User: The target is DUF6916 domain-containing protein: MLNNMDSIQAEQNMHIFQLQAFSEHTDTGFDIFYGDQSVGALQLLSANPAPGSTDSRHFSLIFSGQPTPHLPQCTYHFVHAMLGRFDLFIVPIGPDRQTGQMLYEAIINQ

The starting minibinder is: MKLYKFEGLPHEELEKELKKDYDILKESGYEDSYQVLVKDKETGIYYTVYYRVDEDGNVVVIIVQPFIIQ

Computed backbone of the complex, before any changes:
């Protein structure tokens, strides 16, 4: 029973957490929640392979959001029209020098 | 837990201590929130270490995530 559920969850996570899936949805918005509380929206700016990686399961996502207040580093619930729902740990990495928007990075390590 | 041993280390010492056993591939963060991507020199396994720096300037490790090879 547990192995069957784990296999289903793993397949869904592998499909969602692939570089190609995110790279097809740059410049789109994600609704962000902490628990059941909306904490705003983030726009996906880029999806790139992580340094040293040669496959699509090890990559970096950069999101942008309002300049202030910024979200503290934490796991948040993400909701996207095409990618569905998933949890992601993000770290604020500072304001974008060109736009002033706050940038966040998630490193996907699948 | 190999990477949790850096808990409590002064932040200014972290890079030096990491480089003993790991290649540092990427660092990013803002204010007291940080992450670092490393590759174990011996095993070749990648890790993302999420940490913060407390009021005394010491590392507090939050999460260590290995690269899962399929």
């Amino acid at each position: 029973m547990l192995n069957n559920m784990d296999s289903i969850q793993a397949e869904q996570n592998m499909h969602i957490f692939q570089l190609q899936a995110f790279s097809e949805h740059t410049d789109t918005g994600f609704d962000i929640f902490y628990g059941d509380q909306s904490v705003g929206a983030l726009q996906l700016l880029s999806a790139n392979p992580a340094p040293g990686s040669t496959d699509s399961r090890h990559f970096s996502l950069i999101f942008s959001g309002q300049p202030t207040p910024h979200l503290p580093q934490c796991t948040y619930h993400f909701v996207h029209a095409m990618l569905g729902r998933f949890d992601l740990f993000i770290v604020p990495i500072g304001p974008d020098r060109q736009t002033g928007q706050m940038l966040y990075e998630a490193i996907i390590n699948q | 837990m190999k990477l949790y041993k850096f808990e409590g280390l002064p932040h200014e010492e972290l890079e030096k201590e990491l480089k003993k056993d790991y290649d540092i591939l990427k660092e990013s963060g803002y204010e007291d929130s940080y992450q670092v991507l490393v590759k174990d020199k011996e095993t070749g396994i990648y890790y993302t270490v999420y940490y913060r720096v407390d009021e005394d300037g010491n590392v507090v490790v939050i999460i260590v995530q290995p690269f899962i090879i399929q």

All structures and binding changes here come from a model's predictions, not from measurements.

What happens on changing binder tyrosine 34 to serine and glutamine 70 to aspartate?

Advisor: Predicted affinity decreases sharply. Binder Tyr34 only grazes target Gln73 and Val91, and Gln70 has no lasting contact, yet the candidate cannot be placed reliably on the target. The contacts don't explain this.

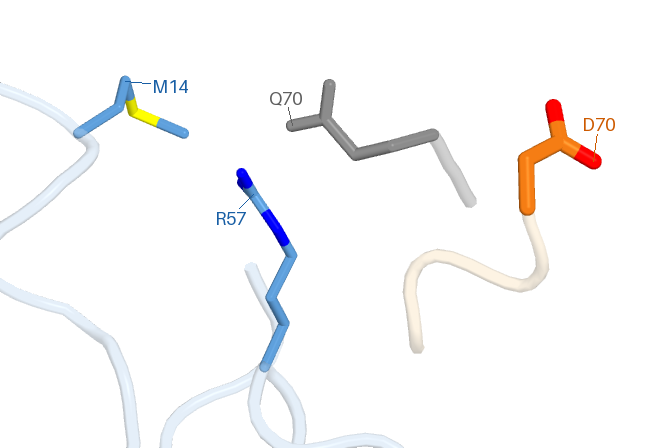
Glutamine 70 to aspartate near target Met14 and Arg57, with the old side chain gray, the new one orange and target residues blue. Here and below, any dashes link polar atoms that lie close in one sampled model; the text follows the consensus of the predictions, so the two can differ.

User: What about leucine 37 to glutamine?

Advisor: Computed binding goes far down, leaving the binding mode uncertain. Binder Leu37, on the second strand, lightly brushes target Pro51 and Ile107. A polar amide may suit these nonpolar neighbors poorly.

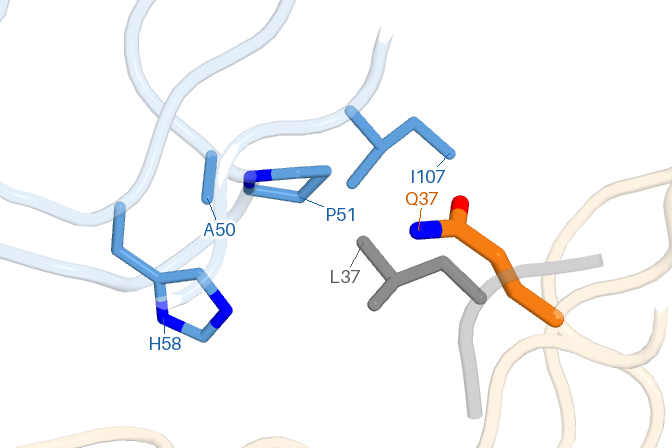
Leucine 37 to glutamine, with target Ala50, Pro51, His58 and Ile107.

User: And serine 28 to tyrosine?

Advisor: This is expected to be a much weaker binder. Ser28, on the binder's first strand, rests against target Ile93 and hydrogen-bonds to Glu105. Tyrosine yields no dependable complex, perhaps because its ring needs too much room.

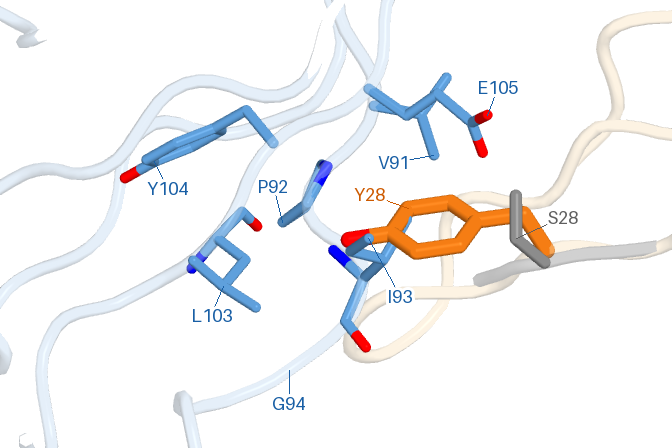
Serine 28 to tyrosine, overlaid on the earlier pose beside target Ile93 and Glu105.

User: How does tyrosine 30 to asparagine fare?

Advisor: It is far inferior by the score, with no settled placement. Binder Tyr30 lies against target His70, Met102 and the stretch from Pro92 to Pro95, and shares a backbone hydrogen bond with Pro92. Asparagine could still offer that bond, so the loss probably reflects the missing ring.

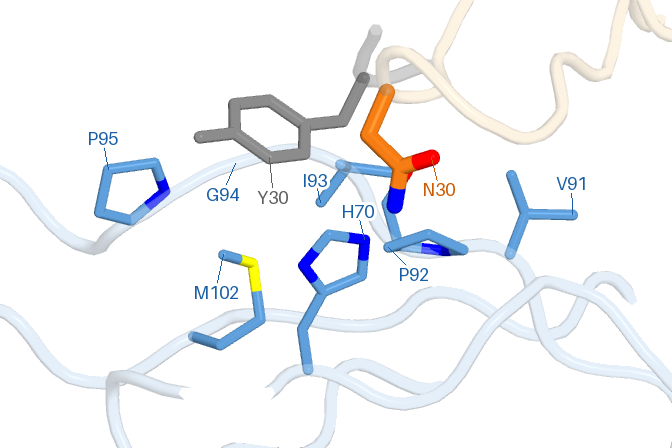
Tyrosine 30 to asparagine, overlaid on the earlier pose beside target His70, Pro92, Pro95 and Met102.

User: What about lysine 26 to tyrosine?

Advisor: Predicted affinity increases, making this the best design so far. On the binder's first strand, Lys26 contacts target Pro51 and Ile107 and forms a salt bridge with Glu105. Tyr26 keeps these neighbors and hydrogen-bonds to Glu105 instead, while binder Ile68 gains a backbone hydrogen bond to target His58. The ring plausibly covers the nonpolar patch better while still giving the glutamate a partner.

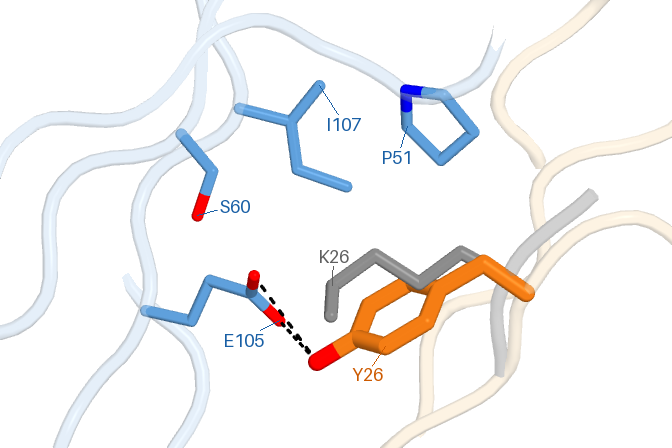
Lysine 26 to tyrosine, with target Pro51, Glu105 and Ile107.

User: From there, what about tyrosine 26 to valine, serine 28 to valine and glutamate 31 to glutamine?

Advisor: The candidate is predicted to bind far more weakly, and its position is unclear. Valines cannot reproduce the hydrogen bonds from binder Tyr26 and Ser28 to target Glu105, whereas binder Glu31 only skims target His70. Losing those bonds is a plausible cause, but the edits aren't separated.

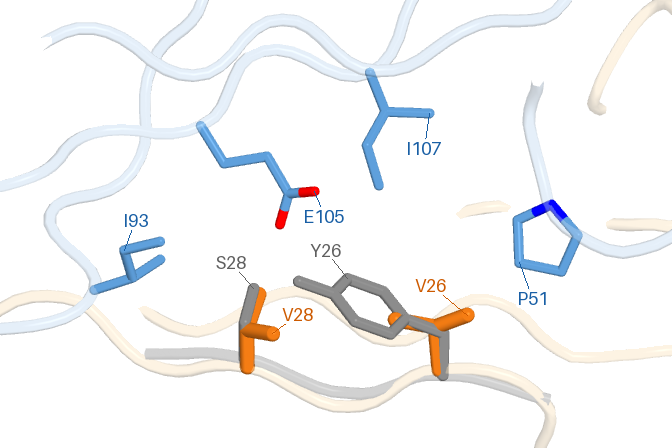
Tyrosine 26 and serine 28 to valine, overlaid on the earlier pose beside target Pro51, Ile93 and Glu105.

User: And serine 33 to threonine with phenylalanine 67 to tryptophan?

Advisor: Computed binding goes down steeply, with no trustworthy complex. Binder Ser33, on the second strand, sits against target Gln73 and Pro92, and the binder's loop residue Phe67 meets target His58 and Asn109. Added bulk at either site could be responsible.

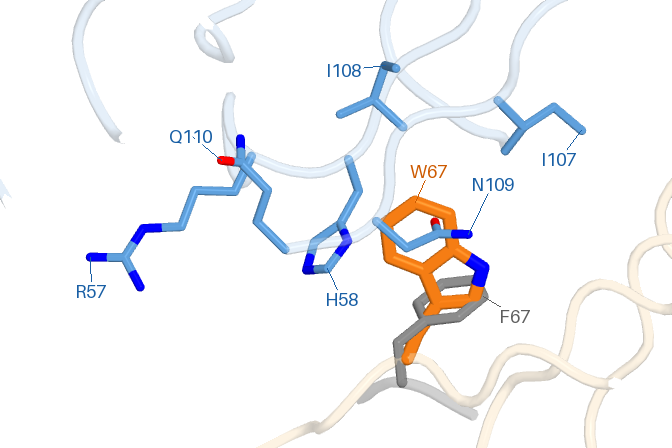
Phenylalanine 67 to tryptophan, overlaid on the earlier pose beside target His58 and Asn109.

User: What about serine 33 to tyrosine with glutamine 35 to lysine?

Advisor: Predicted affinity decreases greatly, and no clear arrangement emerges. Binder Gln35 touches target Val91 and Ile107 and hydrogen-bonds to Glu105. Lysine could pair with that glutamate but would bring charge beside nonpolar residues, while binder Tyr33 may crowd target Gln73 and Pro92.

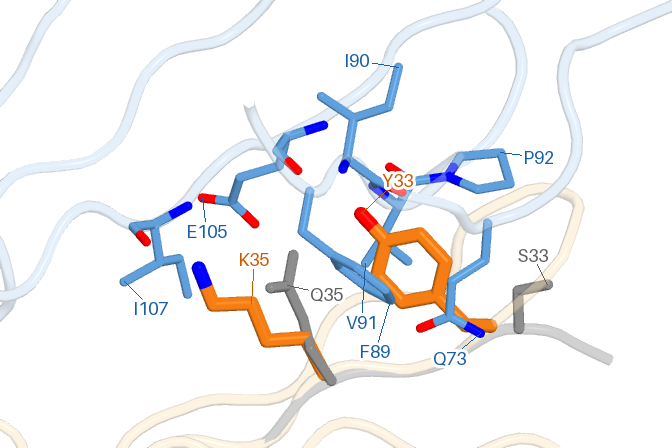
Serine 33 to tyrosine and glutamine 35 to lysine, overlaid on the earlier pose beside target Gln73, Val91 and Glu105.

User: How about tyrosine 26 to serine, isoleucine 62 to tryptophan and glutamine 65 to isoleucine?

Advisor: The result is far inferior by the score and has no reliable orientation. The edits remove the binder ring covering target Pro51 and Ile107, enlarge a residue resting on target Phe89, and delete the amide that hydrogen-bonds to target Asn109. Any of these could matter.

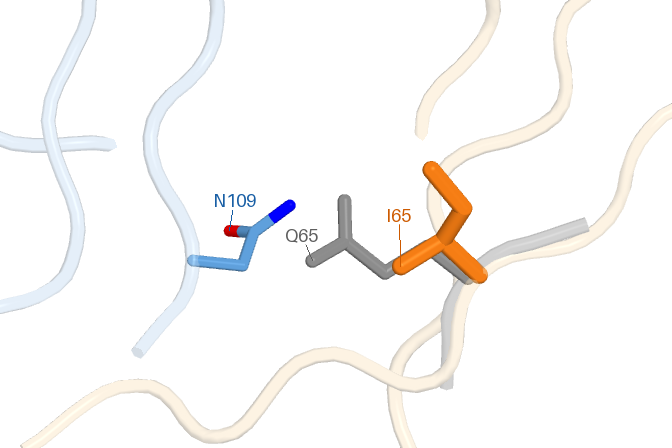
Glutamine 65 to isoleucine, overlaid on the earlier pose beside target Asn109.

User: And tyrosine 30 to leucine with arginine 52 to lysine?

Advisor: A much weaker binder is expected, with uncertain placement. Binder Arg52 hardly reaches target Gln73. Given the asparagine result, losing binder Tyr30 is the likelier cause, suggesting that hydrophobicity alone cannot replace its ring.

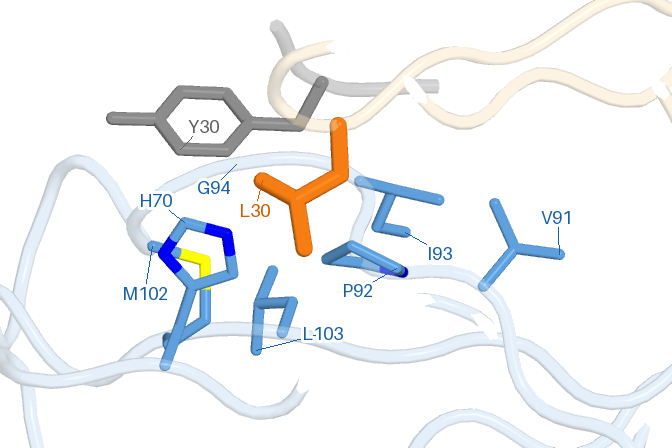
Tyrosine 30 to leucine, overlaid on the earlier pose beside target His70, Pro92 and Met102.

User: What about leucine 37 to isoleucine, phenylalanine 67 to tyrosine and isoleucine 68 to asparagine?

Advisor: Computed binding goes up, and all three edits join Tyr26 in the best design so far. Binder Ile37 keeps leucine's contact with target Pro51 and adds Ile107. Tyr67 stays against target His58 and Asn109, and its hydroxyl bonds to the Pro51 backbone. Asn68 retains the backbone hydrogen bond to target His58, bonds to the Asn109 backbone and touches Gln110. Binder Ile69 loses contact with target Ser53. The added hydrogen bonds may help, though no edit can be credited alone.

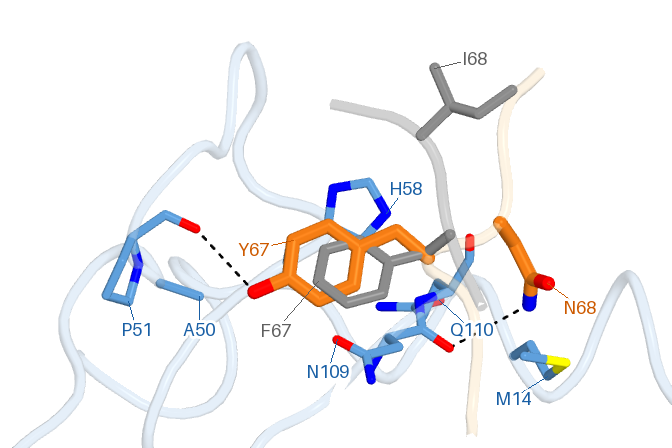
Phenylalanine 67 to tyrosine and isoleucine 68 to asparagine, with target Pro51, His58, Asn109 and Gln110.

User: How does serine 33 to isoleucine do?

Advisor: It is predicted to bind much more weakly, without a convincing fit. Serine's spot against target Gln73 and Pro92 seems unsuited to a larger, nonpolar side chain that branches close to the backbone.

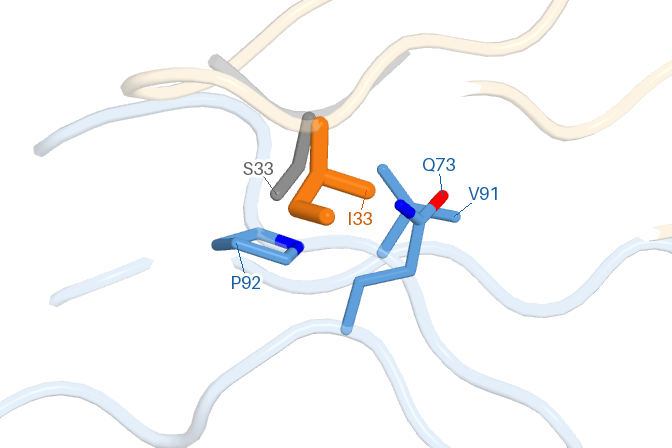
Serine 33 to isoleucine, overlaid on the earlier pose beside target Gln73, Val91 and Pro92.

User: And serine 33 to aspartate with tyrosine 34 to histidine?

Advisor: Predicted affinity increases, so both edits carry forward. Binder Asp33 keeps serine's neighbors and adds hydrogen bonds to the side chain and backbone of target Gln73, a natural role for a short carboxylate. His34, like tyrosine, only grazes target Gln73 and Val91, and binder Gln35 loses contact with target Ile107. Aspartate looks the likelier contributor, but it isn't tested alone.

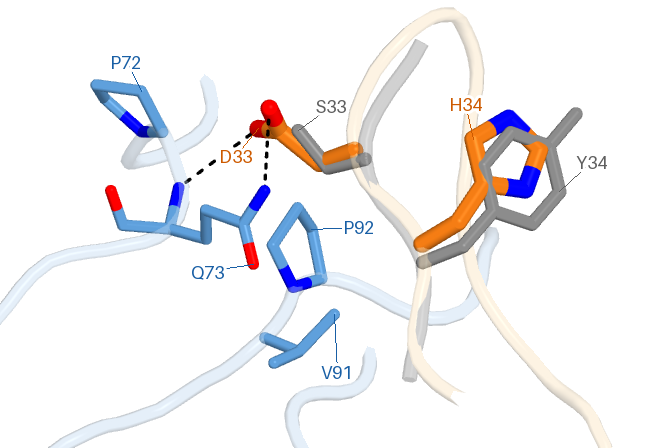
Serine 33 to aspartate and tyrosine 34 to histidine, with target Gln73, Val91 and Pro92.

User: What about threonine 48 to isoleucine with proline 66 to isoleucine?

Advisor: This candidate is superior by the score and becomes the best design so far. On the binder's third strand, Ile48 settles against target Ile107, which threonine scarcely reaches. On the fourth, Pro66 has no persistent contact, whereas Ile66 makes a backbone hydrogen bond to target Asn109, possibly because replacing proline frees the backbone. Elsewhere, binder Tyr67 regains its bond to target Pro51 but leaves His58, Ile69 meets target Gly52, and Ile37 leaves target Ile107. Either edit could supply the gain.

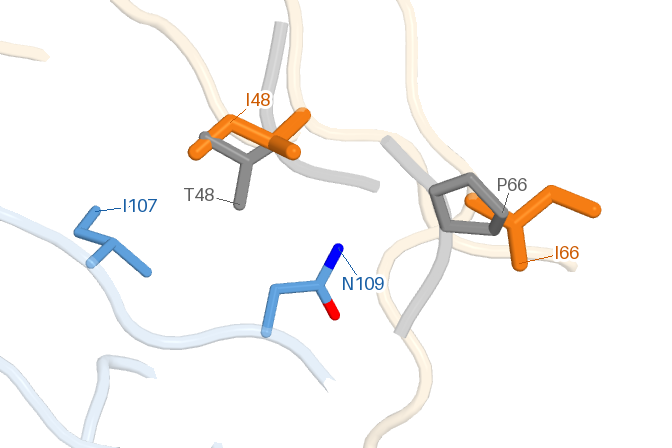
Threonine 48 and proline 66 to isoleucine, with target Ile107 and Asn109.

User: How about aspartate 33 to histidine with isoleucine 69 to valine?

Advisor: Computed binding goes down sharply. Binder His33 touches target Pro72, Gln73 and Pro92 but lacks aspartate's hydrogen bonds. Ile69 lies against target Gly52 and Ser53, while the shorter valine just brushes Gly52. Binder Gln65 also loses its bond to target Asn109. Added contacts from binder Gln35 and Asn68 apparently don't compensate.

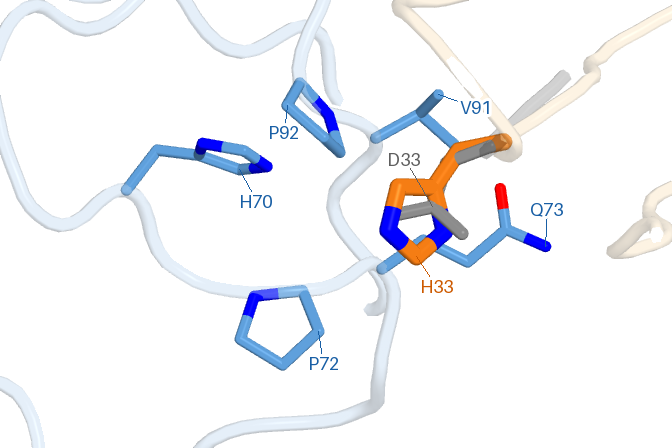
Aspartate 33 to histidine, with target His70, Pro72, Gln73 and Pro92.

User: And aspartate 33 to histidine with asparagine 68 to tyrosine?

Advisor: Predicted affinity again decreases greatly. Binder Tyr68 preserves the backbone bonds to target His58 and Asn109 and leans on His58. However, His33 lacks the bonds to target Gln73, Gln65 loses its bond to target Asn109, and Ile63 leaves target Phe89. Histidine, shared with the previous candidate, is the main suspect.

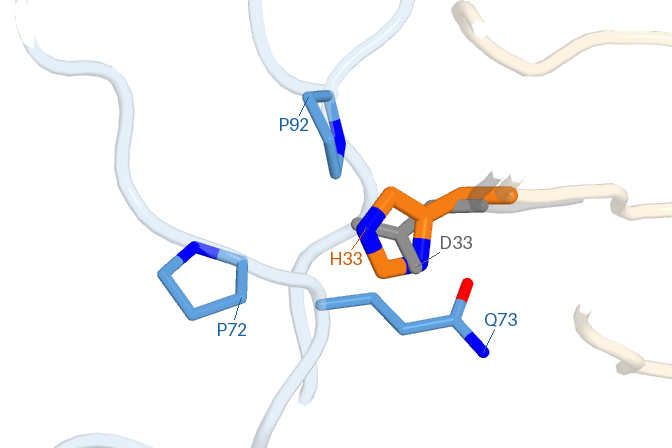
Aspartate 33 to histidine, with target Pro72, Gln73 and Pro92.

User: Which design is best overall, and what does this target want?

Advisor: The candidate that adds Ile48 and Ile66 is best, also carrying Tyr26, Asp33, His34, Ile37, Tyr67 and Asn68. It is predicted to bind far more tightly than the start, with a confidently modelled interface.

Its sequence is: MKLYKFEGLPHEELEKELKKDYDILYESGYEDDHQVIVKDKETGIYYIVYYRVDEDGNVVVIIVQIYNIQ

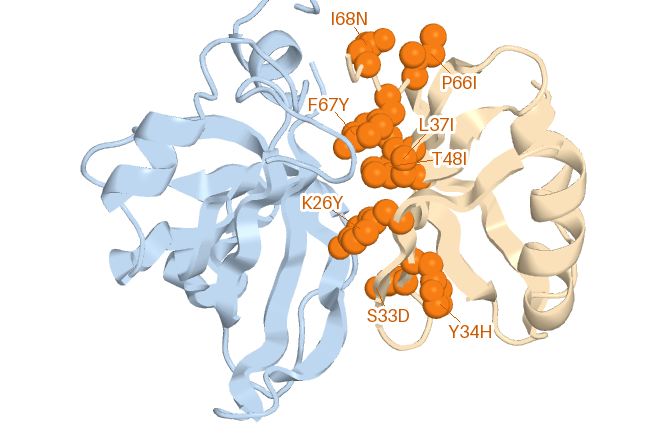
The final complex, with the target pale blue, the binder pale orange and side chains that differ from the start as orange spheres.

The predictions favor aromatic rings on the binder's first strand: Tyr30 across target Pro92 to Pro95, and Tyr26 over target Pro51 and Ile107. Binder Ile37, Ile48, Tyr50 and Ile63 cover the nonpolar surface formed by target Pro51, Ile107, Val91 and Phe89.

They also favor well-placed polar partners: binder Asp33 for target Gln73, Tyr26 and Gln35 for target Glu105, Gln65 for target Asn109, and Tyr67 for the target's Pro51 backbone. The binder backbone at 66 and 68 adds bonds around target Asn109 and His58.

They disfavor removing the ring at binder position 30, a bulky residue at 28, glutamine at 37, and large or nonpolar side chains at 33. Small residues at 26 and serine at 34 also look risky, though that evidence comes only from combined edits.